The target is a phosphagen kinase C-terminal domain-containing protein from Legionellales, possibly a single domain of it: MESVVNQIIHYEKQLLAKKDSVAVLINLIDDEFIEYGSNGKIHDKNEAARWLSLEDYSEATGTEFEAKLLVEDVVLLTYLSEMKQNHFSESKFARRISIWRRKNNIWRMVFHQGISLEK

The starting binder is a nanobody (VHH) of 120 residues: EVQLVESGGGLVKPGGSLRLSCAASGFTFPIDDMAWFRQAPGKEREFVSAIDWDGDARYADSVKGRFTISRDNAKNSLYLQMNSLRAEDTAVYYCAAEVEPFMSQRVEYWGQGTLVTVSS

Modelled complex:
């Protein structure tokens, strides 16, 4: 259990930092992936792939990770993210939720959402 | 580099029409929402109209029925057709674009503005 949780937290951090190759990062995304944007729009794996192929000026880190094994092949992950556009920007914080699913013995993210804590 | 460049402003008589354009360049990703704002001299910038990727449009009450917003997603262009112009429509009109990167924060981009003057 702890090794699976630590592995999933590691994968989430890889996606936040975007320092690995696109091929590595895309492999962490489930084919049925969706993300809810702040306006309620739904983003899919193709859009995630598009963003992972681009330069991202945001510095993103995660803390306060909590993981729950909902069933054998599904983990719910929650955490606090801190993001800056650049070194001179004020930090922006969000509460984030991800759902990771194991299929064919591979863990991939199937859902993500951030809720801004600004205000 | 991401840029928004407005055009089509100018001098027009009351009751006249103008069509504003905004060209978005350097966006290699979908733009969620695009919008027009305006700022008259000595006043705060105010919302005029917005349109999402799917073409769903919203308007400020002061411009409903006179202004029509549209976008061309293939060209990354935004338009504002302004009819039945009034003196109170005189302002600098700004194009804005909003994106939300994967697992990141929402980011707003703004153009430099184009002046619309409605005067006899």
């Amino acid at each position: 259990m702890e090794s699976v949780v630590n592995q999933i937290i590691h994968y989430e951090k890889q996606l936040l930092a975007k320092k690995d190759s696109v091929a590595v990062l895309i492999n962490l995304i489930d084919d049925e992936f969706i993300e809810y944007g702040s306006n309620g729009k739904i983003h899919d794996k193709n859009e995630a792939a598009r963003w992972l192929s681009l330069e991202d000026y945001s510095e993103a880190t995660g803390t306060e990770f909590e993981a729950k094994l909902l069933v054998e092949d599904v983990v719910l992950l929650t955490y606090l993210s801190e993001m800056k556009q650049n070194h001179f920007s004020e930090s922006k914080f969000a509460r984030r939720i991800s759902i990771w699913r194991r299929k064919n013995n591979i863990w991939r993210m199937v859902f993500h959402q951030g809720i801004s804590l600004e205000k | 580099e991401v840029q928004l460049v407005e055009s089509g402003g100018g001098l027009v008589k009351p009751g006249g029409s103008l069509r504003l354009s905004c060209a978005a360049s350097g966006f290699t990703f979908p733009i969620d929402d695009m919008a027009w704002f305006r700022q008259a001299p000595g006043k705060e910038r105010e919302f005029v109209s917005a349109i999402d990727w799917d073409g769903d449009a919203r308007y400020a009450d002061s411009v409903k029925g006179r202004f029509t917003i549209s976008r061309d997603n293939a060209k990354n262009s935004l338009y504002l057709q302004m009819n039945s112009l009034r003196a109170e429509d005189t302002a600098v009109y700004y194009c804005a674009a909003e994106v939300e990167p994967f697992m990141s924060q929402r980011v707003e981009y703004w153009g430099q503005g184009t002046l619309v003057t409605v005067s006899s």

The site includes helices bearing target L15, L16, W51 and L52, strands bearing target S38, K41, K92 and R96, and target loops at L54 to S58 and K84 to E90. Numbering runs sequentially along each chain and follows no antibody scheme. All structures and binding effects here are computed predictions, not experimental findings.

Q: Give me a call on binder mutation P101G: keep, cut, or indifferent?

A: Keep; predicted binding improves, and this becomes the running best. Proline in CDR3 rests against target W51, whereas glycine only grazes target E35, H43 and W51. Nearby, binder F102 gains contact with target L15, and the backbone of binder R106 hydrogen-bonds to target S58. Removing proline's rigid ring may let the loop settle more comfortably.

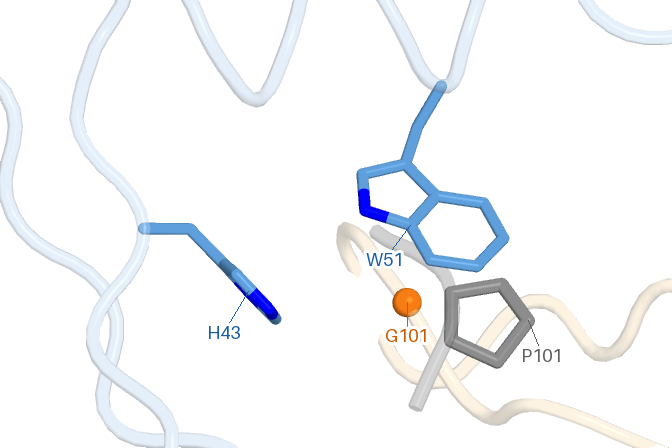
P101G beside target H43 and W51, with the old side chain gray, the new one orange and target residues blue. Each close-up shows one of several predicted models, with close polar atoms joined by dashes; a bond that most other predictions lack is treated as absent in the text.

Q: Assuming the Y109D variant were built, would it beat the running best at binding the target?

A: Probably not; they are predicted to be even, so Y109 stays. This CDR3 tyrosine only brushes target L54, and aspartate finds no lasting partner, suggesting that little is at stake here.

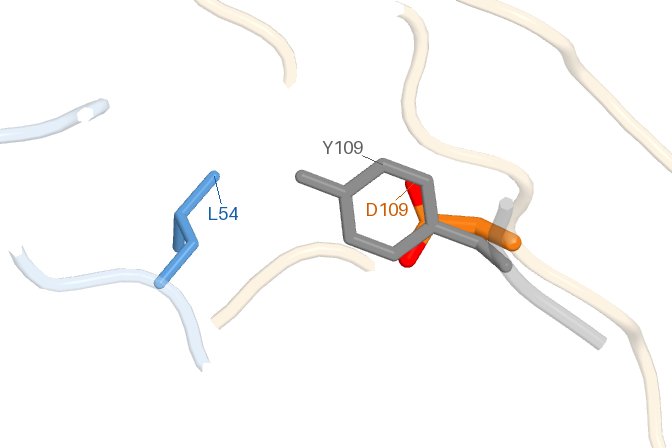
Y109D with target L54.

Q: Does D33T make the binder stick better to the target?

A: No, modelled binding stays roughly where it was, and D33 is retained. Aspartate and threonine at this CDR1 position both lie against target F88, so that contact apparently needs no negative charge.

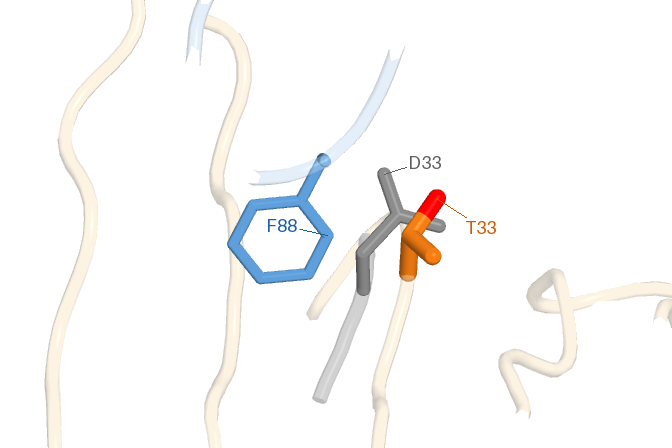
D33T with target F88.

Q: Would you rate S104D as positive, negative, or null for affinity?

A: Positive, by prediction, and it joins P101G in the running best. The CDR3 serine hydrogen-bonds to target R96. Aspartate forms a salt bridge with that arginine and hydrogen-bonds to the side chain and backbone of target S38. Binder R106 also gains contacts with target K84, S89 and K92, though binder P30, F102 and M103 lose some packing. The benefit may come from the charge pairing, the shifts around it, or both.

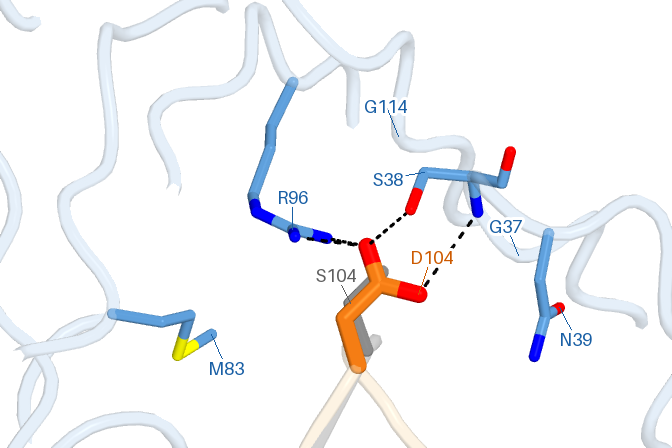
S104D with target residues including S38, N39 and R96.

Q: E100I would impair recognition of the target. True?

A: Not true; recognition is predicted to improve, and I100 is carried forward. The CDR3 glutamate has a salt bridge with target K92 and a backbone hydrogen bond to target K41, while isoleucine merely skims target S38, K41 and W51. Those contacts do not explain the gain. It may be indirect, since binder Q105 now bonds to the backbone of target W51 and binder R106 leans on target M83.

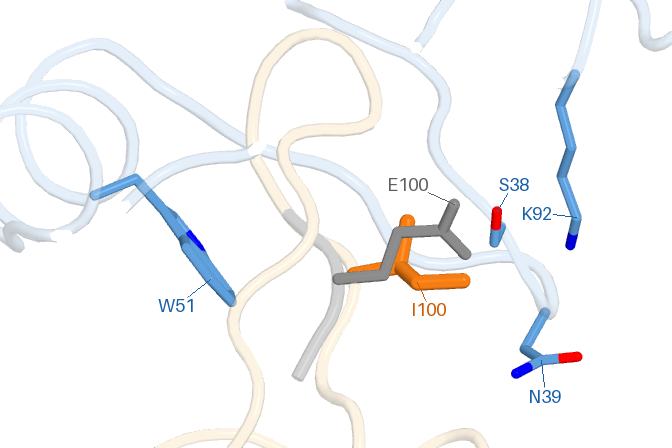
E100I with target S38, N39, W51 and K92.

Q: What is your call on D33K: keep, cut, or indifferent?

A: Cut; predicted binding worsens. Lysine still meets target F88, as aspartate and threonine do, so that contact offers no explanation. Because neutral threonine is tolerated, lysine's length or positive charge is a likelier cause than the loss of the acid.

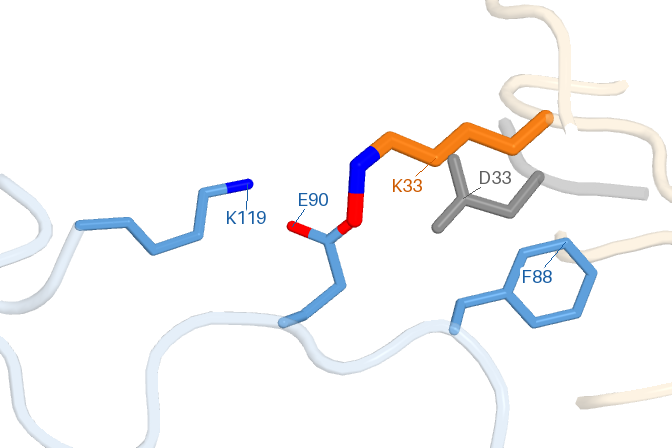
D33K with target F88, E90 and K119.

Q: If the D32Q variant were built, would it bind better than the running best?

A: Probably not; it is expected to fall short, so D32 stays. This CDR1 aspartate hydrogen-bonds to target N39 and forms a salt bridge with target K41. Glutamine, longer and uncharged, holds on to neither, which suggests that a short acid suits this spot.

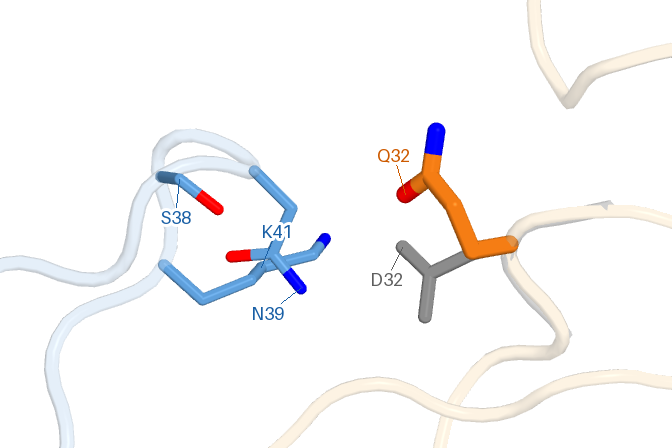
D32Q with target S38, N39 and K41.

Q: I would appreciate your view: does R106I make the binder stick better?

A: No, it makes predicted binding far worse and is dropped. The CDR3 arginine hydrogen-bonds to target S89 and the backbone of target M83 and K84, and lies along target M83 and K92 despite the lysine's like charge. Isoleucine is left with only backbone-mediated bonds to target S58. Its short, nonpolar side chain cannot supply arginine's hydrogen bonds, which probably accounts for the loss.

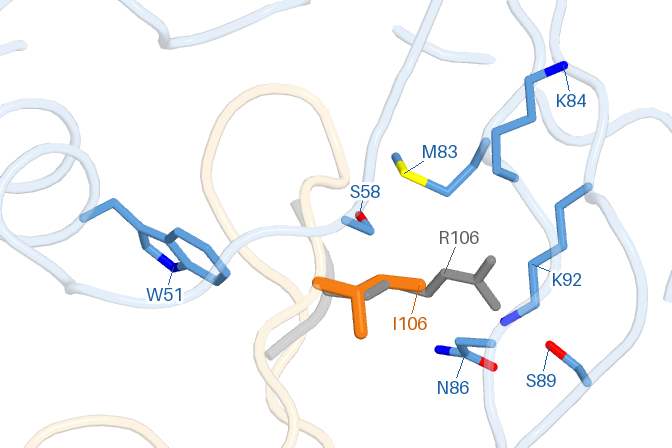
R106I with target residues including S58, M83, K84, S89 and K92.

Q: Is D104S positive, negative, or null for affinity?

A: Null, as modelled, so D104 stays. Returning to serine trades the salt bridge with target R96 for a hydrogen bond and adds contact with target M83. Binder P30, D32 and W53 also pick up contacts with target K41, S38 and N39, respectively. Aspartate's earlier advantage thus seems to depend on context: with I100 now present, serine does about as well.

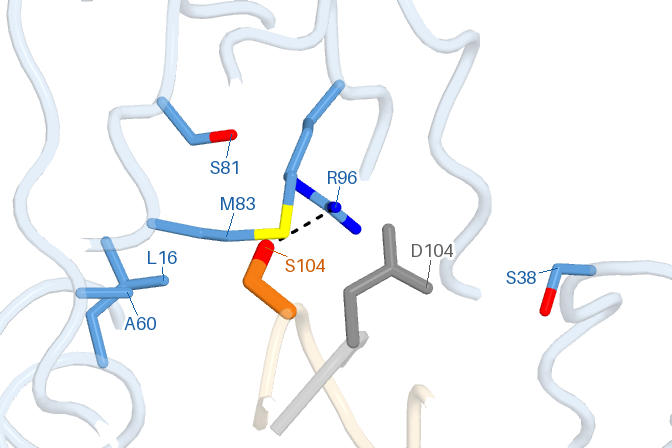
D104S with target residues including S38, M83 and R96.

Q: G101R would impair recognition of the target. True?

A: True, predicted recognition is severely impaired, and glycine stays. Arginine lies against target W51 but brings its positive charge close to target R50, and binder V99 loses its own contact with that tryptophan. Repulsion and crowding plausibly outweigh the new packing.

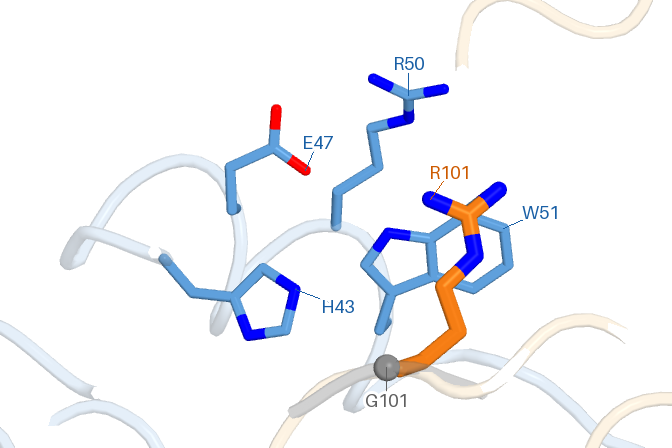
G101R with target H43, E47, R50 and W51.

Q: Give me a call on R106Q: keep, cut, or indifferent?

A: Cut; computed binding worsens. Glutamine touches target S58 and M83 and hydrogen-bonds to target K92, but lacks arginine's bonds to target S89 and the backbone of M83 and K84. Retaining some polar contact may be why it costs less than isoleucine.

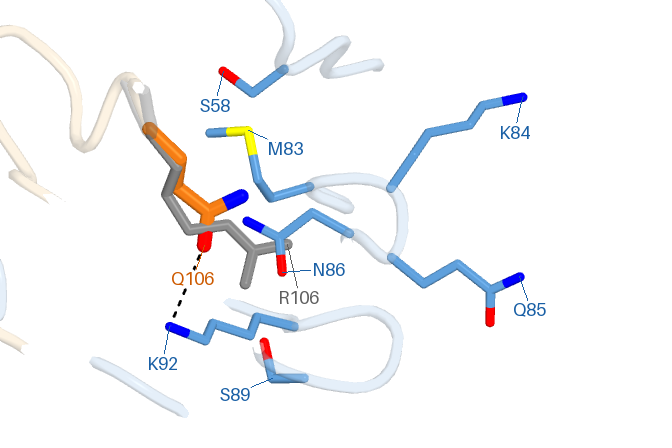
R106Q with target residues including S58, M83, S89 and K92.

Q: Assuming the G101N variant were built, would it beat the running best?

A: Probably not; they are even in predicted binding, and G101 remains. Where glycine hardly reaches the target, asparagine nestles against target H43, E47 and W51 and hydrogen-bonds to E47. The added contacts bring no clear gain, but they suggest there is room for a modest, neutral side chain.

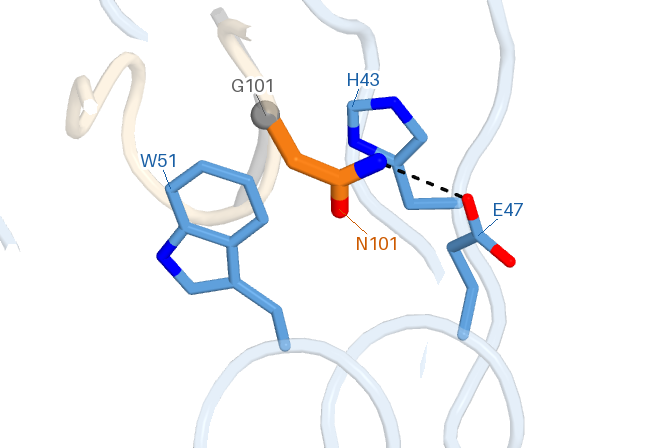
G101N with target H43, E47 and W51.

Q: Does E108H make the binder stick better to the target?

A: No, modelled binding is much worse, so E108 stays. This CDR3 glutamate fits against target N86, H87 and F88, hydrogen-bonding to the N86 and H87 side chains and the H87 backbone. Histidine keeps only the contact with F88, and binder framework residue W110 parts from target H87. The ring apparently cannot reproduce the carboxylate's arrangement of hydrogen-bond acceptors.

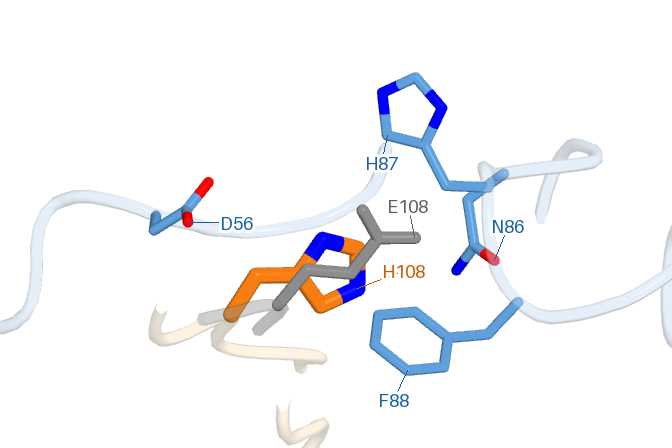
E108H with target D56, N86, H87 and F88.

Q: How would you rate Q105M for affinity: positive, negative, or null?

A: Negative, by prediction, and it is set aside. The CDR3 glutamine sits against target K18, W51 and Y57 and hydrogen-bonds to the W51 backbone. Methionine retains only the packing with W51. That hydrogen bond also disappears in the G101N step at no net cost, so the lost contacts with target K18 and Y57 may matter too.

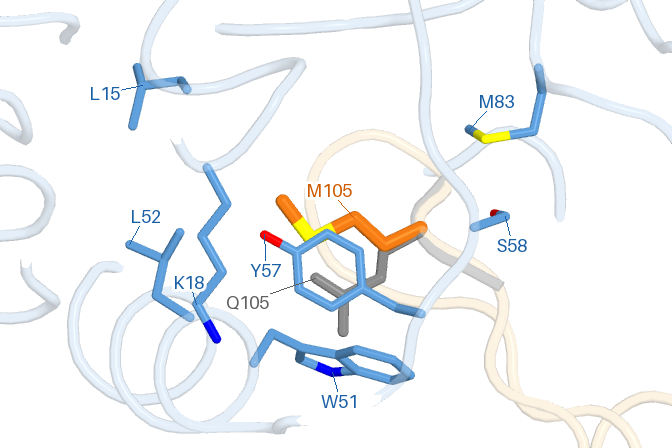
Q105M with target residues including K18, W51 and Y57.

Q: E108M would impair recognition of the target. True?

A: True, recognition is predicted to suffer greatly, and glutamate is kept. Methionine still touches target H87 and F88 but makes none of glutamate's hydrogen bonds, and binder R106 loses its bonds to target K84 and S89. Together with the histidine result, this suggests that filling the space beside this target loop is not enough.

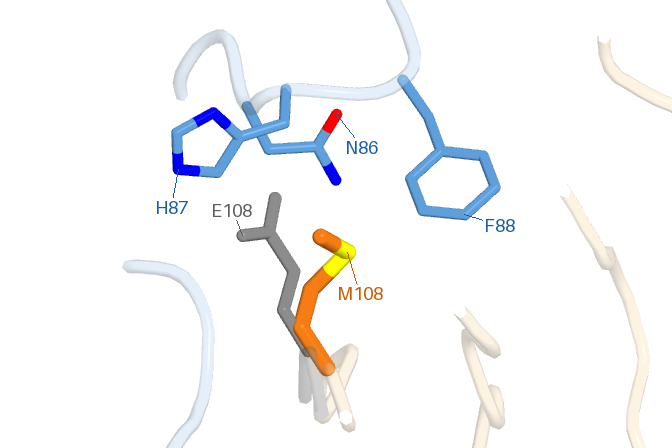
E108M with target N86, H87 and F88.

Q: Your call on E98L: keep, cut, or indifferent?

A: Cut; predicted binding worsens sharply. Leucine preserves this CDR3 position's contact with target F88 but loses the hydrogen bond to target N86. Binder E108 loses its bond to N86 as well, so the two glutamates may work as a shared polar network.

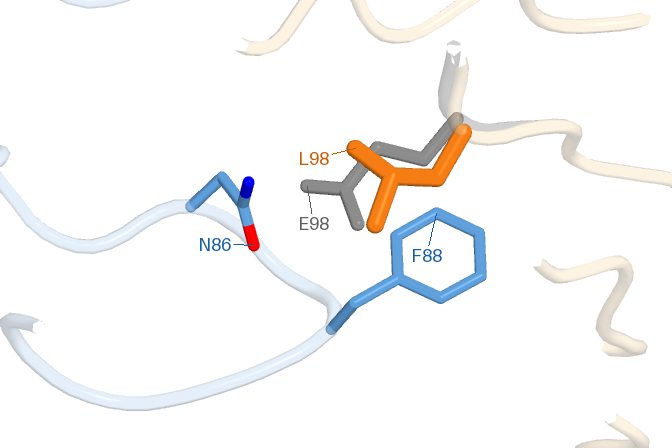
E98L with target N86 and F88.

Q: If the V99W variant were built, would it outdo the running best at binding?

A: Probably not; it is expected to fall far short, so V99 stays. Both side chains meet target W51 from CDR3. With tryptophan, however, binder Q105 loses contact with target K18 and its bond to the W51 backbone, and binder R106 no longer rests on target M83. The large ring likely displaces the neighbouring stretch of loop.

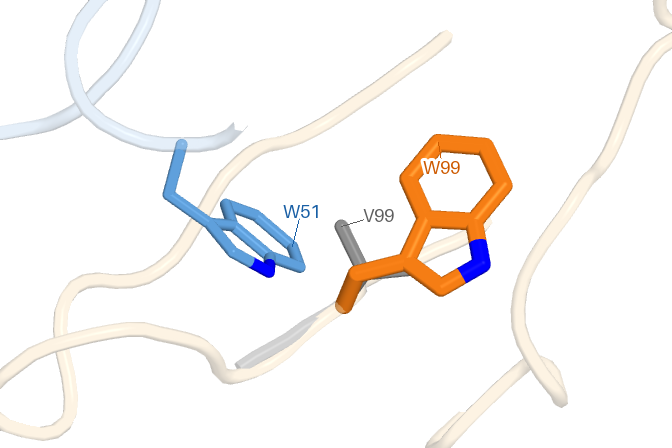
V99W with target W51.

Q: In your view, does R106E make the binder stick better?

A: No, it makes predicted binding worse, and arginine stays. Glutamate keeps the backbone pairing with target S58, forms a salt bridge with target K92 and hydrogen-bonds to target N86. However, it gives up the bonds to target M83, K84 and S89, and binder D104 ends up near the like charge of target E35. Arginine's network seems worth more than matching the lysine's charge.

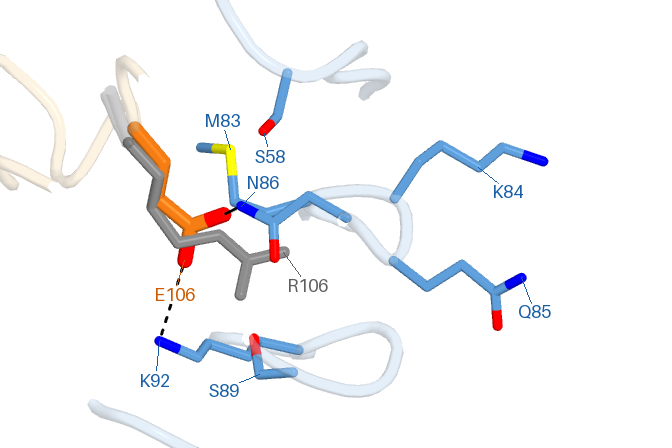
R106E with target residues including S58, N86, S89 and K92.

The overall best design carries E100I, P101G and S104D. It is predicted to bind far better than the start, with a confidently modelled interface: EVQLVESGGGLVKPGGSLRLSCAASGFTFPIDDMAWFRQAPGKEREFVSAIDWDGDARYADSVKGRFTISRDNAKNSLYLQMNSLRAEDTAVYYCAAEVIGFMDQRVEYWGQGTLVTVSS

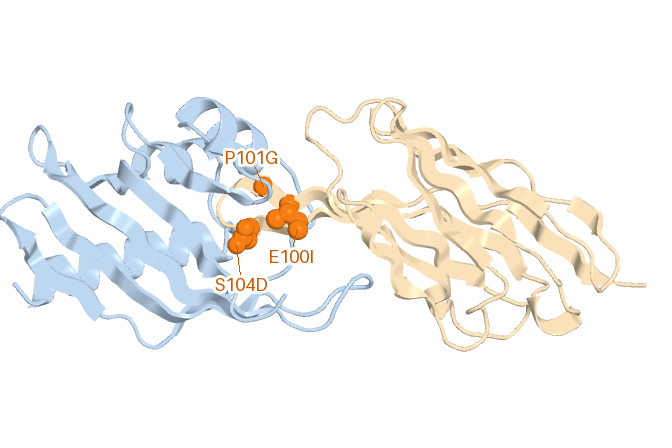
The whole final complex, with the target pale blue, the binder pale orange and the side chains changed by E100I, P101G and S104D as orange spheres.

The predictions favor an interface carried mostly by CDR3, with a polar grip on the target stretch from M83 to S89. They prefer arginine at binder 106 to reach the target backbone and S89, and glutamates at binder 98 and 108 to bond with target N86 and, for 108, H87. Nonpolar replacements at these three positions are very costly, as is histidine at 108. A short acid at binder 32 suits target N39 and K41, while either aspartate or serine at binder 104 can partner target R96 in the final setting.

Around target W51, the predictions favor a compact valine at binder 99, isoleucine over glutamate at 100, glycine or asparagine at 101, and glutamine at 105. Binder F102 and M103 cover hydrophobic surface that includes target W51, L52, L15 and L16, although no step tests them. The choices to avoid on the binder are tryptophan at 99, proline or arginine at 101, methionine at 105, glutamine at 32 and lysine at 33.